Client: How does a nanobody grip a site where an acid-rich helix lies beside greasy side chains and an exposed strand? The target is the uncharacterized protein Mb0031 from Mycobacterium bovis.

Target: MVSGSDSRSEPSQLSDRDLVESVLRDLSEAADKWEALVTQAETVTYSVDLGDVRAVANSDGRLLELTLHPGVMTGYAHGELADRVNLAITALRDEVEAENRARYGGRLQ

Starting nanobody: EVQLVESGGGLVQPGGSLTLSCAASGFTVSLGLLAWYRQAPGKKRELVAYITRSGKTDYMKSVKGRFTISRDNAKNSVYLQMNSLRAEDTAVYYCAAQNTREGPSYWGQGTLVTVSS

Folding the sequences together gives this model.
Amino acid sequence: MVSGSDSRSEPSQLSDRDLVESVLRDLSEAADKWEALVTQAETVTYSVDLGDVRAVANSDGRLLELTLHPGVMTGYAHGELADRVNLAITALRDEVEAENRARYGGRLQ
Amino acid sequence: EVQLVESGGGLVQPGGSLTLSCAASGFTVSLGLLAWYRQAPGKKRELVAYITRSGKTDYMKSVKGRFTISRDNAKNSVYLQMNSLRAEDTAVYYCAAQNTREGPSYWGQGTLVTVSS
């Protein structure tokens, strides 16, 4: 037996870690799209806290923080958690865009 | 000065309906994230529903399909229509408004909803 112990992840029996990694990948993809739309930098931060998900961004649209309540990872099916996270990011993007419009006349698209 | 005043809470039987209202002054409801939160005895305050400036909404899982958040910009108010109420919905409901900057949100004093069988 020359194969080492490299089976750290079990693909057929997904752990909480695998679920969290999948959700973080989906979130990262959504955040990247959003950051491509925002170019203006400020030191001000914005947050949306949905109780199960909290997200923080700066005024140039970069996601600074994502916090998942521990019960979320065991209380949702994988697709439901991803949808919830995406809705939190969408709400945060909407608020940043709306604030930038109020401040700068609609520069953020 | 910002004030959020909730009304419409009360005692209702399971399966019943109730509409909560939140009237804002000193804050223009079309310019922020508006939300309803609730806190049952011995539990953490939790988001029930939100509505963004663009009108996008979402709800906590246990109320989706039963509750509807809306706002009326002309009346500077936000509402929570609660249908098919259950005992588990018993809580103090708070209206909240977030400016888009991280920092304190504005909160109402809360309105009690009791669902009693």

Consultant: It must cover nonpolar surface while giving buried polar groups partners. All structures and outcomes here are computed, not measured. Numbering runs sequentially along each chain, without an antibody scheme. The starting design, our first incumbent, has no reliable pose.

Client: What about phenylalanine in place of the binder's Leu33, serine in place of Thr52 and leucine in place of Glu102?

Consultant: The old residues have no assignable contacts. The variant fares just as poorly in the prediction and also lacks a dependable pose, so the incumbent stays.

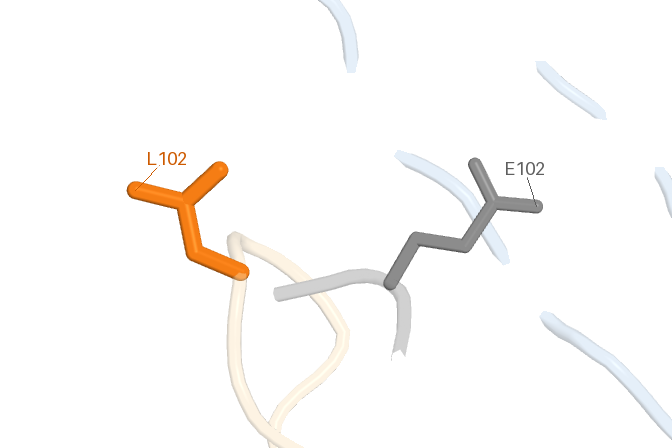
Leucine in place of Glu102, with the old binder overlaid on the new pose: old side chains are gray, new ones orange and target residues blue, though none is near enough here. The close-ups each come from a single predicted structure, whose polar contacts are dashed; the text counts only contacts that most of the models share.

Client: And asparagine in place of Lys56, in CDR2?

Consultant: The lysine's partners are likewise unknown. Predicted affinity rises, making this the incumbent. A pose emerges with Asn56 against target Asp94, though that contact alone doesn't explain the gain.

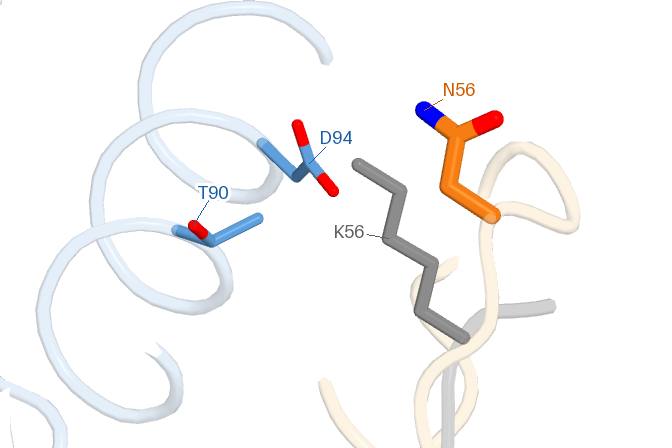
Asparagine in place of Lys56, with target Thr90 and Asp94.

Client: Suppose we put phenylalanine in place of Leu33, leucine in place of Thr52 and glycine in place of Asp58?

Consultant: Leu33, in CDR1, touches target Val48 and Glu95. In CDR2, Thr52 meets target Asp94, and Asp58 meets target Leu87. The variant comes out behind in the prediction and is dropped. Its pose becomes uncertain, perhaps from crowding against the helix, but no single change can be blamed.

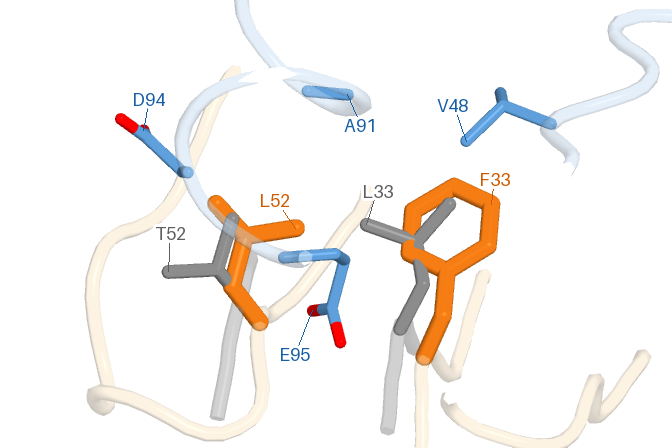
Leucine in place of Thr52 and phenylalanine in place of Leu33, with target Val48, Ala91, Asp94 and Glu95.

Client: How about phenylalanine in place of Leu33, glycine in place of Asn56 and leucine in place of Glu102?

Consultant: Leu33 lies against target Val48 and Glu95, and Asn56 against target Asp94; Glu102, in CDR3, has no lasting partner. The predicted effect is negative, so the incumbent stands. No trustworthy pose remains to show why.

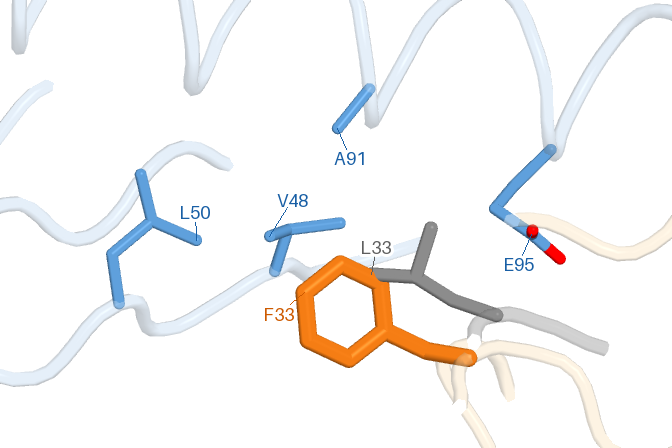
Phenylalanine in place of Leu33, with target Val48, Leu50, Ala91 and Glu95.

Client: What of methionine in place of Leu34, arginine in place of Asn56 and glutamate in place of Asp58?

Consultant: Leu34 makes no consistent contact, while the other two touch target Asp94 and Leu87, respectively. The combination is computed to be favorable, and all three carry forward. Met34 stays off the interface, but Arg56 and Glu58 both add contact with target Thr90, plausibly through greater reach. Binder Tyr50 gains a hydrogen bond to target Leu87's backbone, and binder Thr52 one to target Asp94. The credit cannot be divided.

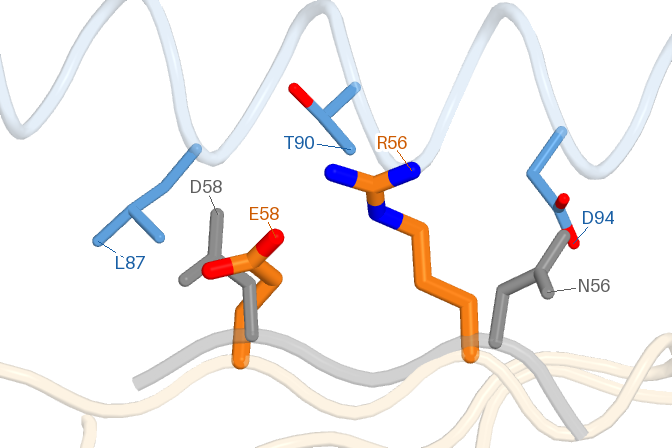
Arginine in place of Asn56 and glutamate in place of Asp58, with target Leu87, Thr90 and Asp94.

Client: And methionine in place of Arg101, in CDR3?

Consultant: The arginine rests on target Val44 and Tyr46 and forms a salt bridge with target Glu99, but sits near the target's positive Arg103. The change is predicted to be harmless, without benefit, so arginine stays. Methionine keeps only target Tyr46; losing an attraction and a repulsion together may roughly cancel.

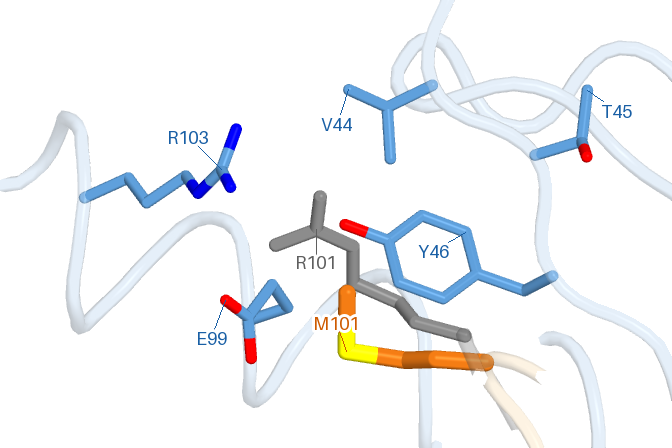
Methionine in place of Arg101, with target Val44, Tyr46, Glu99 and Arg103.

Client: What does threonine in place of Ser105 do?

Consultant: This CDR3 serine has no regular partner on the target. Threonine comes out ahead in the prediction and joins the incumbent. It only grazes target Asp49, so contacts explain little; its branched side chain might steady the loop.

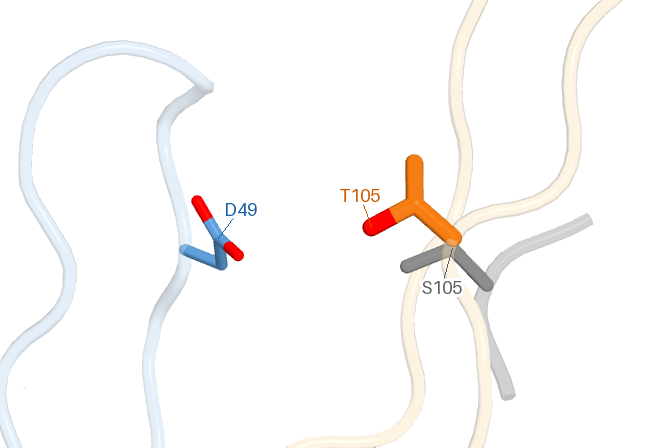
Threonine in place of Ser105, with target Asp49.

Client: Consider phenylalanine in place of Leu33, asparagine in place of Arg56 and glutamate in place of Pro104.

Consultant: Leu33 now touches target Val48 and Ala91, Arg56 covers target Thr90 and Asp94, and Pro104 makes no persistent contact. Predicted affinity falls, and none is kept. Phe33 adds target Leu50, Asn56 hydrogen-bonds to target Asp94, and Glu104 finds no partner. Binder positions 56 and 58 both lose target Thr90, which may contribute, as might losing proline's rigidity.

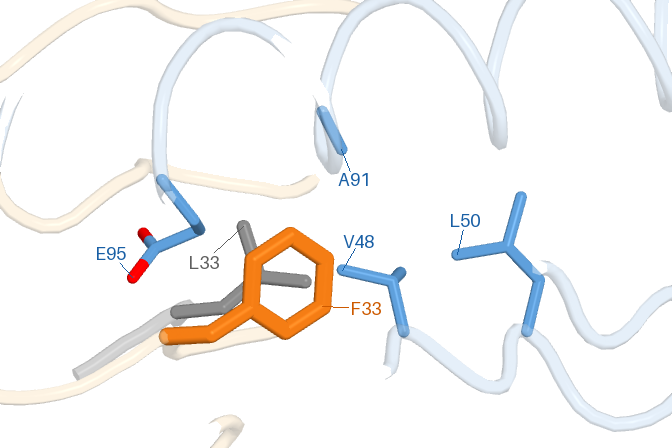
Phenylalanine in place of Leu33, with target Val48, Leu50, Ala91 and Glu95.

Client: What about leucine in place of Arg101?

Consultant: Arginine still lies on target Val44 and Tyr46, near target Arg103. The change is predicted to be harmful and is set aside. Leucine touches target Tyr46 and Glu99, while binder Leu33 and Thr52 lose contacts elsewhere. Perhaps a shorter, branched chain fits less easily than flexible arginine or methionine.

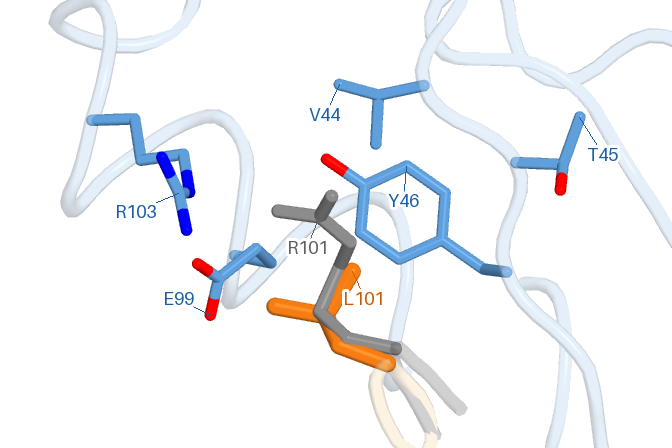
Leucine in place of Arg101, with target Val44, Tyr46, Glu99 and Arg103.

Client: And phenylalanine in place of Leu33, tryptophan in place of Tyr50 and isoleucine in place of Gln98?

Consultant: Leu33 contacts target Val48 and Ala91. The others hydrogen-bond to the target's backbone, Tyr50 at Leu87 and Ala91, and Gln98 at Asp49. This variant comes out far behind in the prediction, leaving the incumbent unchanged. Both new rings find nonpolar contacts and isoleucine brushes the target, but those hydrogen bonds vanish. Packing probably cannot repay leaving backbone groups unpaired, although no change is isolated.

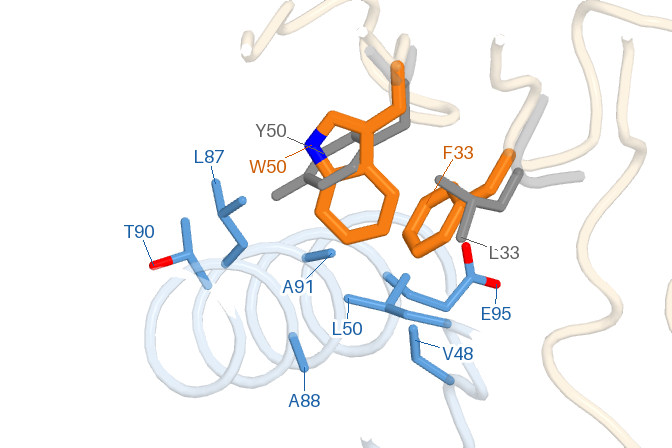
Tryptophan in place of Tyr50 and phenylalanine in place of Leu33, with target Val48, Leu50, Leu87, Ala91 and Glu95.

Client: How does isoleucine in place of Gly32 fare?

Consultant: This CDR1 glycine just skims target Glu95. The predicted effect is slightly positive, and isoleucine is kept. It has no stable target contact, and some contacts elsewhere disappear, so the interface doesn't explain the gain.

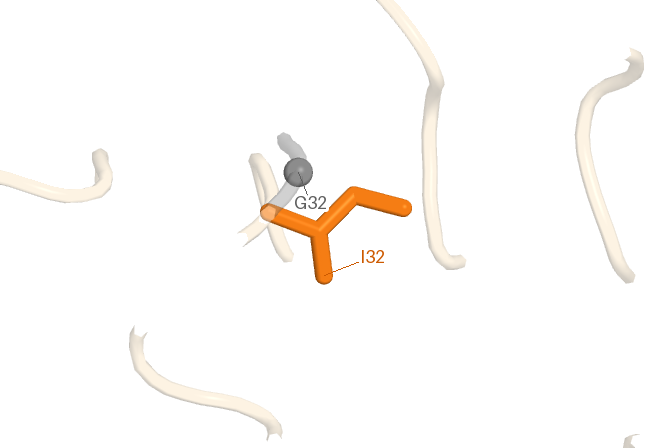
Isoleucine in place of Gly32, with no target residue near enough to draw.

Client: And methionine in place of Tyr59?

Consultant: The tyrosine, in CDR2, makes glancing contact with target Leu87. Predicted affinity falls slightly, so it stays. Methionine's contact is equally marginal. The cost may be indirect: among other shifts, binder Thr100 loses its hydrogen bond to target Glu95.

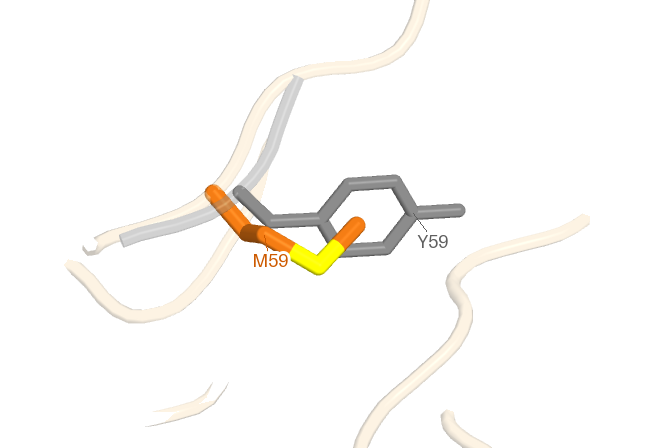
Methionine in place of Tyr59, with no target residue near enough to draw.

Client: What happens with tyrosine in place of Arg101?

Consultant: Arginine again contacts target Val44 and Tyr46, close to target Arg103. Tyrosine is computed to be unfavorable and isn't adopted. It preserves both contacts and removes the repulsion, so contacts give no clear reason. A preference for long, flexible chains would fit all the replacements here.

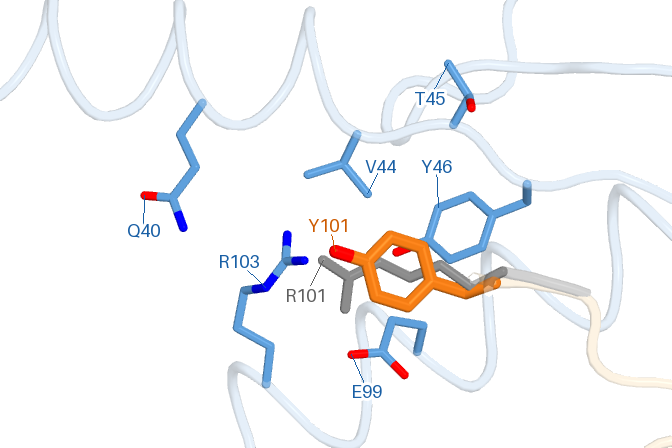
Tyrosine in place of Arg101, with target Val44, Tyr46, Glu99 and Arg103.

Client: And leucine in place of Thr52, alone?

Consultant: Threonine sits against target Asp94 and hydrogen-bonds to it. Predicted affinity falls sharply, and the incumbent holds. No credible pose survives, probably because leucine brings extra bulk and no hydroxyl to a carboxylate that needs a partner.

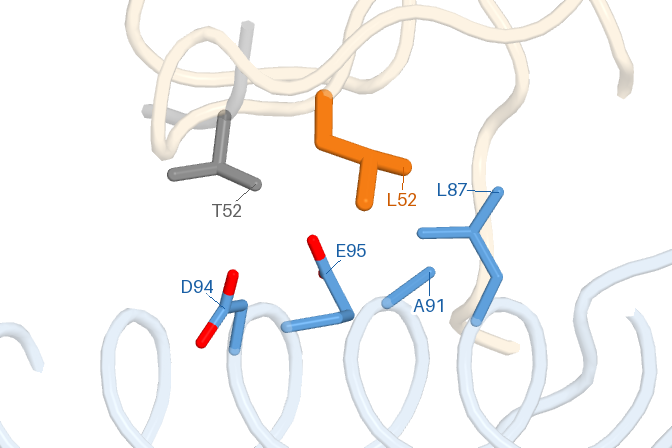
Leucine in place of Thr52, with target Leu87, Ala91, Asp94 and Glu95.

Client: What about methionine in place of Leu33?

Consultant: In the incumbent, leucine touches only target Val48. Methionine is predicted to be helpful and is kept. It lies against target Ala91 and Glu95 instead. An unbranched chain may follow the helix better than leucine or phenylalanine, though phenylalanine never appears as a lone change.

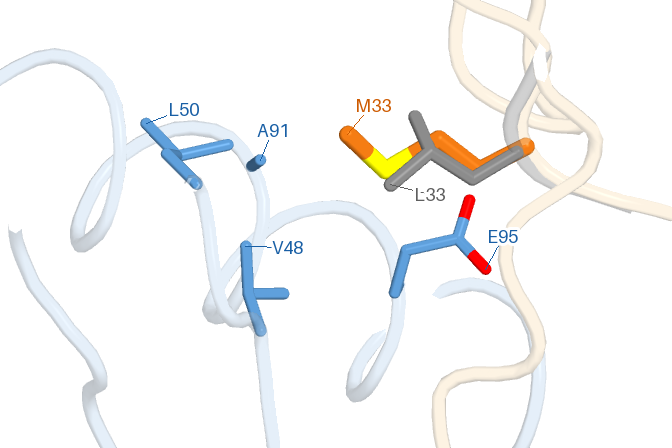
Methionine in place of Leu33, with target Val48, Leu50, Ala91 and Glu95.

Client: Which design is best overall?

Consultant: That variant, carrying Ile32, Met33, Met34, Arg56, Glu58 and Thr105. It comes out far ahead of the start in the prediction, with moderate confidence in its interface.

Final nanobody: EVQLVESGGGLVQPGGSLTLSCAASGFTVSLIMMAWYRQAPGKKRELVAYITRSGRTEYMKSVKGRFTISRDNAKNSVYLQMNSLRAEDTAVYYCAAQNTREGPTYWGQGTLVTVSS

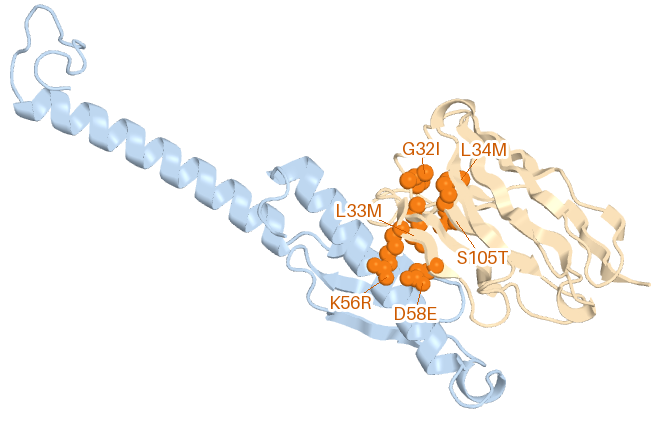
The final complex, with the target pale blue, the binder pale orange and side chains that differ from the start as orange spheres.

Client: So what does this target want from a binder?

Consultant: Along the helix, the predictions favor polar CDR2 side chains: small hydroxyls at 52 and 54 for target Asp94, Arg53 forming salt bridges with target Glu95 and Glu99, and long chains at 56 and 58 reaching target Thr90. Binder Tyr50, Gln98 and Thr100 hydrogen-bond to the target's backbone, while framework Tyr37 and Leu47 cover target Leu50. Several of these roles rest on modelled contacts alone.

The predictions also favor flexible chains, methionine at binder position 33 and arginine or methionine at 101, and, for unclear reasons, Thr105 and marginally Ile32. They argue against leucine at 52, leucine or tyrosine at 101 and, on the evidence of combined changes only, phenylalanine at 33 or trading the hydrogen bonds at 50 and 98 for hydrophobic bulk.